Nanobody edits against a Haloarculaceae MarR family regulator

The target was a MarR family transcriptional regulator from Haloarculaceae: MNEVDDSILEFFASQDESLVLSPALVWYNLHDQLELIDKSHETVARRMRKLSKRGLLEKVNDGKGYYALTQKGRDYLEGDLEADDLRLSDE

Starting nanobody, numbered sequentially along the chain: DVQLQASGGGSVQAGGSLRLSCVASQNNIRLYLAGWYRQVPGSQRERVALILSGVTKYAGSVEGRFTISRDNAKNSIYLQMNNLKPEDSAVYYCRAYSRGQYWGQGTQVTVSS

Folding the sequences together gives this model.
């Protein structure tokens, strides 16, 4: 988990719970509109895929590149994850 | 209903410092994407600082002098204003996005020469 990951998750958490976003829209808002990140679209897309593998985001509508924040992602942001939930598959 | 409470304004001599605070009064309002704005009468509000996670962005006129920070446990953001100048005099507002947008009540900052 890095600062870009946390920024992506908090951006989702600031939106309506039912909202889904593509990597392009996440990047456009964080990079161009808000000027909060200096990362490429490809970097954001790669981080969103990794966040989905960790269960912090979920893909919506069968690979159309839309993501939503999961309850695990919200729990991570609130510091409510238990040790087993924080285990990453990077051993 | 005002759901963000801003405080910490006041009068100070040029070169002085002030610390603004903004607290969300309800736990269901989180300060994930949040910031500070200021307005001089007769002008549009200008964005002063934004915070998202550990990432911050500042208006060029305040960069290096102002620092936005967040305390998640207190559901609060702060604006540390150092080396204040008369042109920093304004009403300061906090703003948050949490399933909608919210504005705090303004707090007056007055910087004397």
């Amino acid at each position: 988990m890095n600062e870009v990951d946390d920024s992506i998750l908090e951006f989702f958490a600031s939106q309506d719970e039912s909202l889904v976003l593509s990597p392009a829209l996440v990047w456009y808002n964080l990079h161009d509109q808000l000027e909060l990140i200096d990362k490429s679209h490809e970097t954001v897309a790669r981080r969103m895929r990794k966040l989905s593998k960790r269960g912090l985001l979920e893909k919506v509508n069968d690979g159309k590149g839309y993501y939503a924040l999961t309850q695990k992602g919200r729990d991570y942001l609130e510091g409510d994850l238990e040790a087993d939930d924080l285990r990453l598959s990077d051993e | 209903d005002v759901q963000l409470q801003a405080s910490g304004g006041g009068s100070v001599q040029a070169g002085g410092s002030l610390r603004l605070s903004c607290v969300a009064s309800q736990n269901n309002i989180r300060l994930y994407l949040a910031g500070w704005y200021r307005q001089v009468p007769g002008s549009q509000r200008e964005r002063v600082a934004l915070i998202l996670s550990g990432v911050t962005k500042y208006a060029g006129s305040v960069e290096g002098r102002f620092t936005i920070s967040r305390d998640n446990a207190k559901n609060s953001i702060y604006l540390q204003m150092n080396n204040l100048k008369p042109e920093d005099s304004a009403v300061y507002y906090c703003r948050a996005y949490s399933r909608g947008q919210y504005w705090g009540q303004g707090t007056q900052v007055t910087v004397s020469s």

Every structure and binding outcome described here was computed, not measured.

Carrying R99E, the binder was predicted to attach about as firmly as before. Both side chains allowed this CDR3 position a backbone hydrogen bond with target Ser14. Glutamate gave up a salt bridge to target Glu17 but removed a positive charge near target Arg74, effects that may have offset each other. The starting design remained the parent sequence.

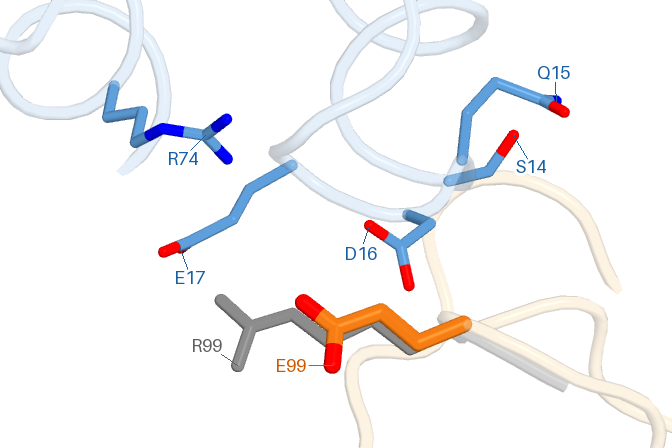
R99E, with the old side chain gray, the new one orange, and target residues including Ser14, Glu17 and Arg74 blue. These views use one predicted model apiece and draw its polar contacts as dashes; the description keeps to bonds found in a majority of the models.

In this binder, Y32D with L52Y sharply reduced predicted binding. Tyr32 in CDR1 had rested against target Glu10, Ala13 and Leu77, and Leu52 in CDR2 against target Ser7, Glu10, Phe11 and Leu36. The mutant could not be placed reliably. Aspartate may have repelled Glu10, or tyrosine may have crowded the leucine's site.

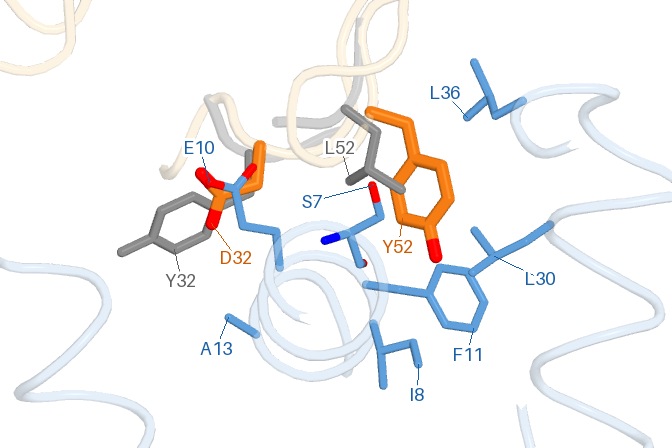
Y32D and L52Y overlaid on the parent pose, with target Glu10, Phe11, Ala13 and Leu36.

L52F with Y97I was predicted to impair binding severely. Tyr97 in CDR3 had only grazed target Ser14, whereas Leu52 sat at the heart of the interface. Another ring at position 52 again came with an uncertain pose, suggesting limited room, although neither edit was tested alone.

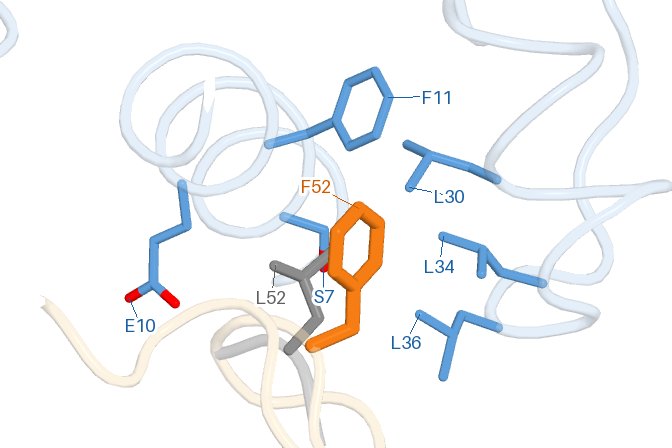
L52F overlaid on the parent pose, with target Ser7, Glu10, Phe11 and Leu36.

With L33T and R99Y, the binder was expected to attach less firmly. Threonine shortened the CDR1 side chain that met target Leu34, and tyrosine could not keep the salt bridge to target Glu17. No dependable model emerged to show which mattered.

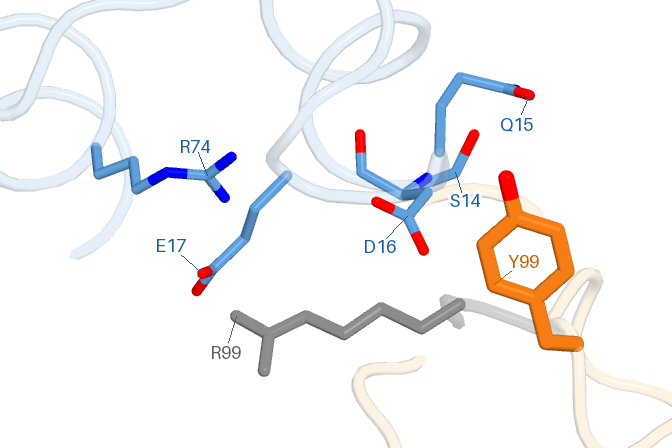
R99Y overlaid on the parent pose, with target Ser14, Glu17 and Arg74.

In this nanobody, L50M with S53T reduced computed binding. In CDR2, Leu50 had touched target Leu34 and Leu36, while Ser53 lay against target Asp6 and Glu10. The mutant's placement was uncertain; a more flexible methionine or threonine's extra methyl group may have disturbed the fit.

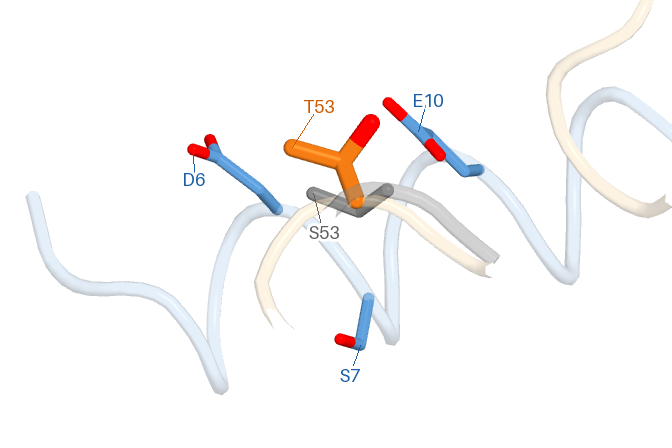
S53T beside target Asp6, Ser7 and Glu10.

L31F with R99G was predicted to improve binding, and this mutant became the parent sequence. Position 31 in CDR1 made no lasting target contact before or after. Gly99 kept the backbone bond to target Ser14 while shedding both the salt bridge and the nearby like charge. Binder Leu33 gained a backbone hydrogen bond to Ser14, and binder Arg30 settled against target Glu78. Either edit may have helped the loops seat.

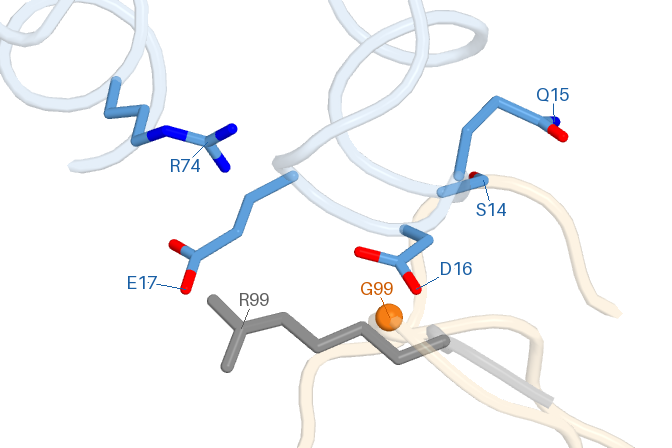
R99G with target Ser14, Glu17 and Arg74.

Carrying V55R, the binder was predicted to attach more firmly, and the edit was kept. In CDR2, Val55 had leaned on target Glu3 and Leu36. Arginine instead hydrogen-bonded to target Ser7 and reached Ile37, while binder Ser53 gained contact with target Ser7 and Glu10. A longer side chain with a polar tip plausibly suited this mixed surface.

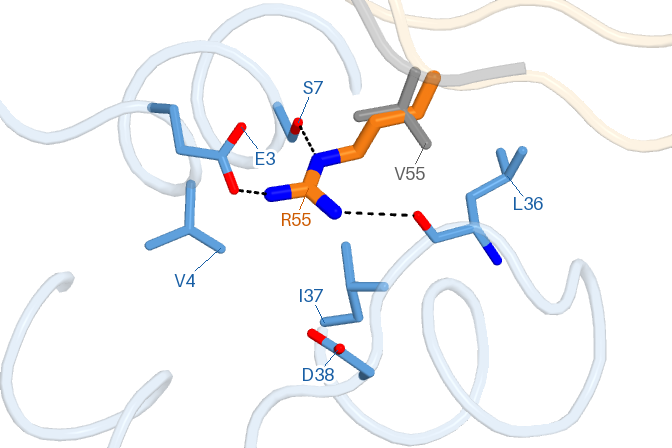
V55R with target Glu3, Ser7, Leu36 and Ile37.

In this binder, L33D greatly reduced predicted binding. Leu33 had supplied a backbone bond to target Ser14 and a nonpolar contact with target Leu34, and the mutant found no reliable pose. Burying a charge beside leucine, on an already acidic target, was likely costly.

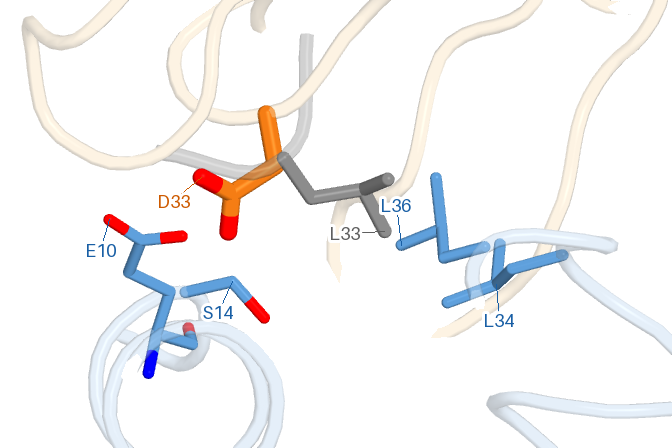
L33D with target Glu10, Ser14, Leu34 and Leu36.

L50F with G99R was expected to impair binding greatly. Phe50 still touched target Leu34, and Arg99 regained its salt bridge to target Glu17, along with its closeness to target Arg74. However, binder Leu33 and Tyr97 both lost backbone hydrogen bonds to target Ser14, which may have been worth more than the salt bridge.

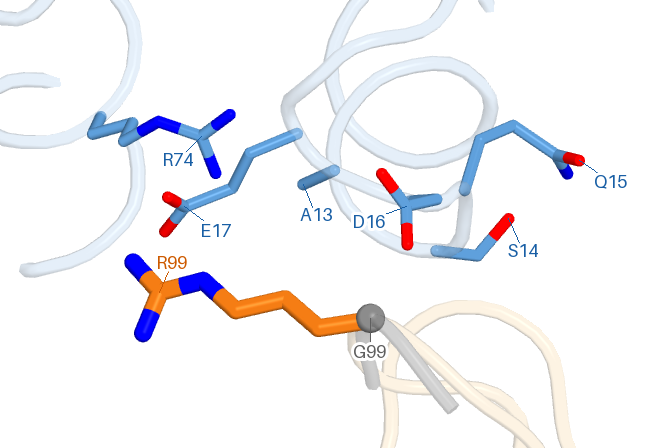
G99R with target Ala13, Ser14, Glu17 and Arg74.

With L33M and G99T, the binder was expected to hold far less firmly. Met33 lay against target Phe11 and Ser14 instead of Leu34, and Thr99 only brushed target Ala13 and Gln15. Binder positions 33, 97 and 99 all lost their backbone bonds to Ser14, a likely cause of the decline.

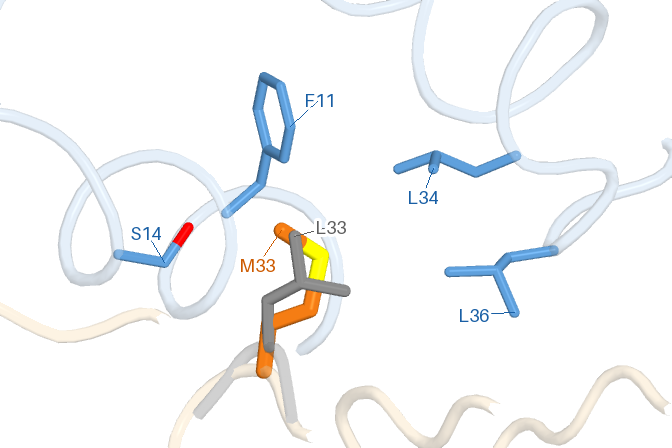
L33M with target Phe11, Ser14, Leu34 and Leu36.

In this nanobody, Y32D with L33T sharply lowered computed binding. Tyr32 had covered target Glu10, Ala13 and Leu77 and hydrogen-bonded to Glu78, while Leu33 met target Leu34. No trustworthy pose resulted, perhaps because CDR1 lost nonpolar surface and gained a negative charge near glutamates.

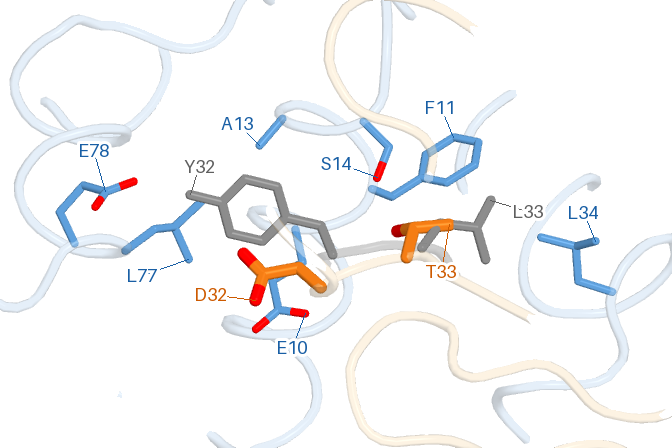
Y32D and L33T overlaid on the parent pose, with target Glu10, Leu34, Leu77 and Glu78.

R55L with S98H was predicted to improve binding, and both edits entered the parent sequence. Leu55 exchanged arginine's contacts with target Ser7 and Ile37 for contacts with Glu3 and Leu36, and binder Ser53 no longer pressed against target Glu10. His98 in CDR3, like the serine before it, scarcely reached target Ala13 and Ser14. Leucine may have filled its site better, but the contacts did not reveal which edit helped.

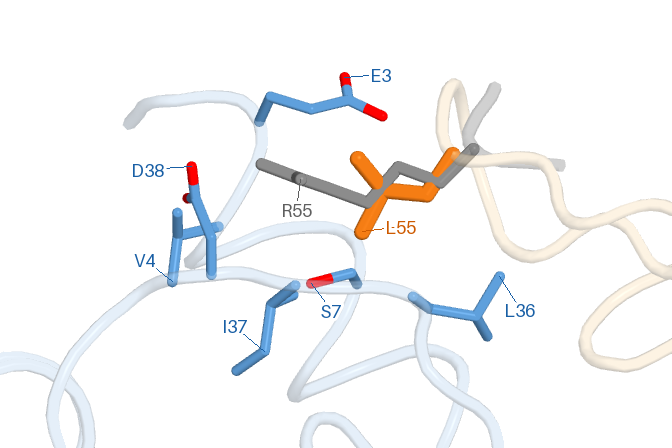
R55L with target Glu3, Ser7, Leu36 and Ile37.

Carrying Y97H, the binder was predicted to attach with about equal firmness, and the edit was not kept. Histidine preserved tyrosine's contact and backbone bond with target Ser14, and binder Leu55 additionally touched target Ser7. A smaller ring apparently served equally well.

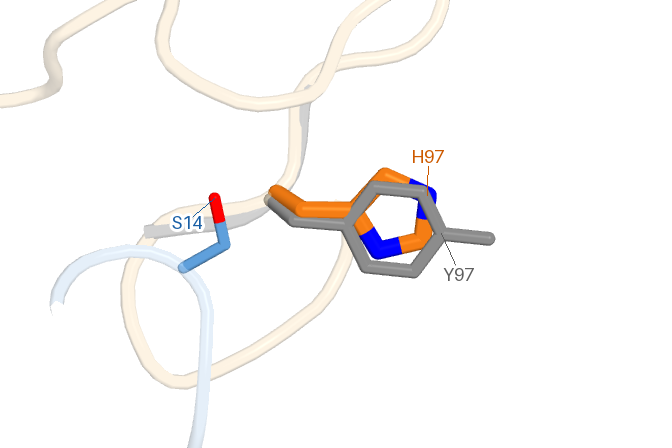
Y97H beside target Ser14.

In this binder, Y97R with G99S reduced modelled binding. Ser99 retained the backbone bond to target Ser14, but Arg97 lost its own and only skimmed target Ser14 and Gln15. Binder Leu33 also lost its bond to Ser14. A new contact between binder Leu55 and target Ser7 seemingly could not compensate.

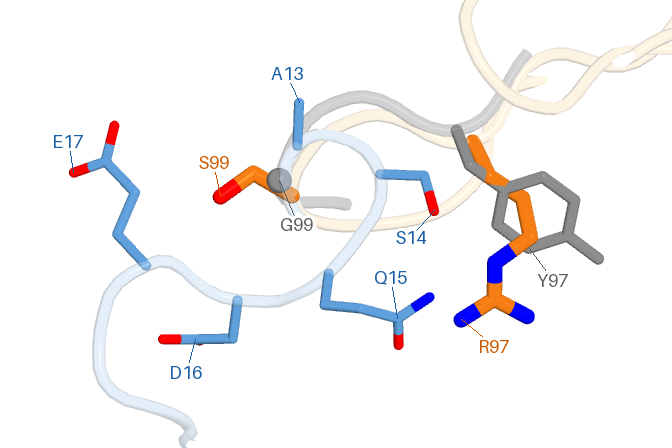
Y97R and G99S with target Ala13, Ser14 and Gln15.

Y97S with G99R was predicted to impair binding. Ser97 touched target Ser14 without the backbone bond. Arg99 moved its backbone bond to target Ala13 and paired with Glu17, close to Arg74. New hydrogen bonds ran from binder Gly100 to target Ser14 and from binder Arg47 to target Gln33, suggesting a shifted but less favorable fit.

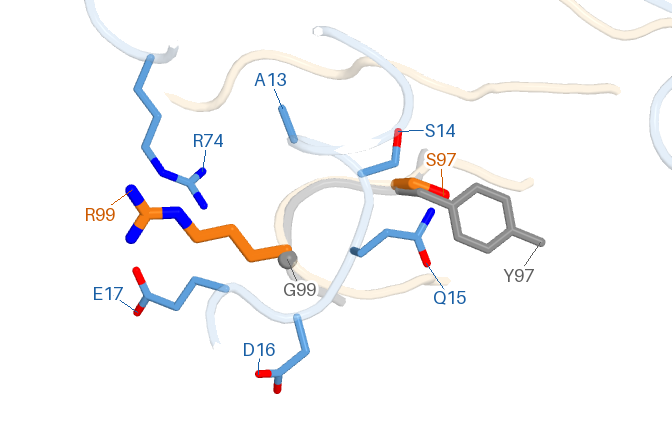
Y97S and G99R with target Ala13, Ser14, Glu17 and Arg74.

With Y32V and G54L, the binder was expected to attach much less firmly. Tyr32 had spanned target Glu10, Ala13 and Leu77, and the backbone of Gly54 in CDR2 had bonded to target Glu3. The mutant's position was unresolved. Valine may have been too short, or leucine may have strained a turn that needed glycine.

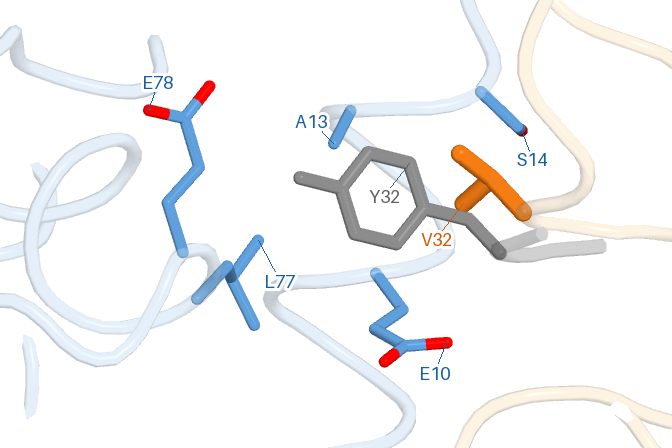
Y32V with target Glu10, Ala13 and Leu77.

In this nanobody, S53G with L55R greatly reduced predicted binding. Gly53 kept the backbone bond to target Glu10 but lost serine's hydrogen bond to Glu3 and its contacts with Asp6 and Ser7. Arg55 formed a salt bridge with target Glu3 and touched Ile37 rather than Leu36. Since arginine had been useful here earlier, losing the serine was a plausible cause, though it was not isolated.

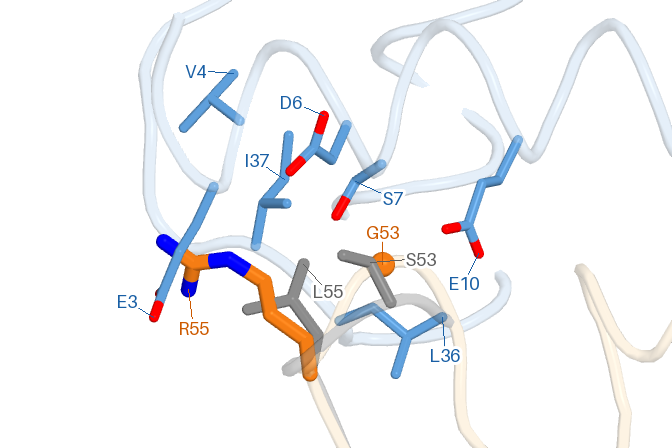
S53G and L55R with target Glu3, Asp6, Ser7 and Ile37.

L33F with G54N was expected to impair binding severely. Phe33 touched target Phe11, Ser14 and Leu34 but lacked the backbone bond to Ser14, and Asn54 lost the one to target Glu3. Binder Tyr32 left target Ala13 and Leu77, and binder Ser53 lost its bond to target Glu10. The added bulk may have displaced both loops, despite new polar contacts from binder Arg30 and Arg47.

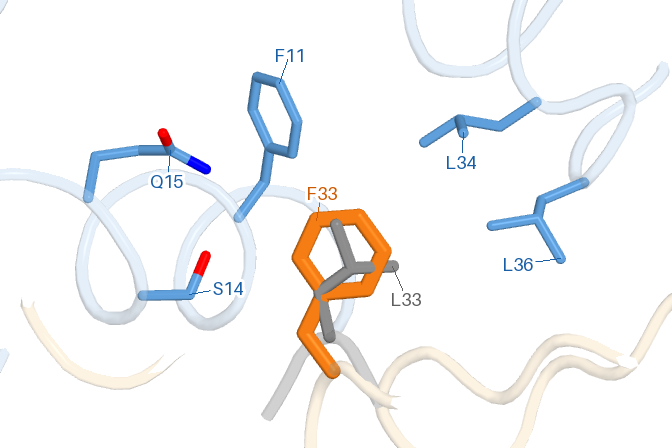
L33F with target Phe11, Ser14 and Leu34.

Carrying L55I, the binder was predicted to attach less firmly. Isoleucine met target Glu3 and Leu36 just as leucine had, so the contacts did not explain the difference. Branching next to the backbone, which valine shares, may have suited this position poorly.

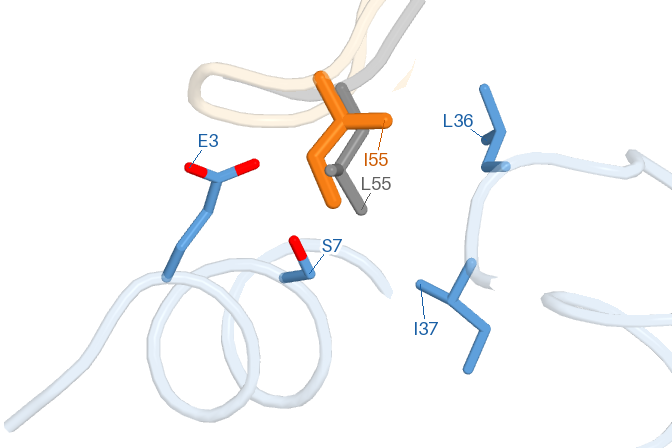
L55I with target Glu3, Ser7, Leu36 and Ile37.

The best design carried L31F, V55L, S98H and R99G, and had a confidently modelled interface and far better predicted binding than the start: DVQLQASGGGSVQAGGSLRLSCVASQNNIRFYLAGWYRQVPGSQRERVALILSGLTKYAGSVEGRFTISRDNAKNSIYLQMNNLKPEDSAVYYCRAYHGGQYWGQGTQVTVSS

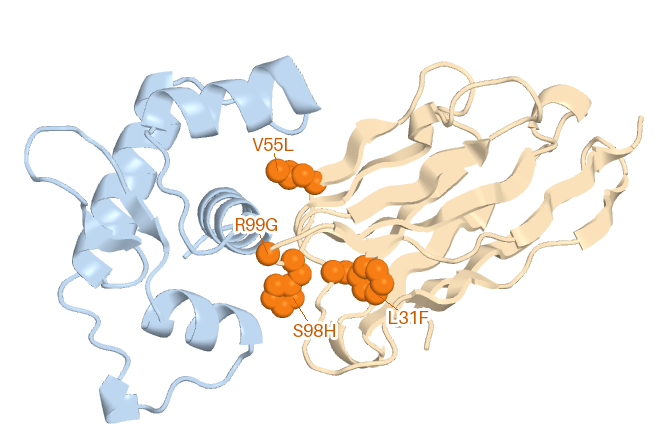
The final complex, with the target pale blue, the binder pale orange and the side chains changed from the start as orange spheres.

The predictions favored a binder that met the target's Phe11, Leu34 and Leu36 with medium-sized nonpolar side chains, namely leucines at positions 33, 50, 52 and 55, and laid Tyr32 across target Glu10, Ala13 and Leu77. The small binder residues Ser53 and Gly54 supplied hydrogen bonds to the helix bearing target Glu3 and Glu10. Target Ser14 was held by the backbones of binder positions 33, 97 and 99, with tyrosine or histidine at 97 and glycine at 99 in the best models. Binder Lys57 and Arg70 formed salt bridges with target Glu35 and Glu10, respectively, but were never edited.

The predictions argued most directly against aspartate at binder position 33 and isoleucine at 55. On the weaker evidence of paired edits, they also disfavored removing the ring at 32 or 97, adding one at 33, 50 or 52, replacing Ser53, and enlarging Gly54 or Gly99. Overall, they favored keeping the close fit and backbone hydrogen bonds over gaining a salt bridge at their expense.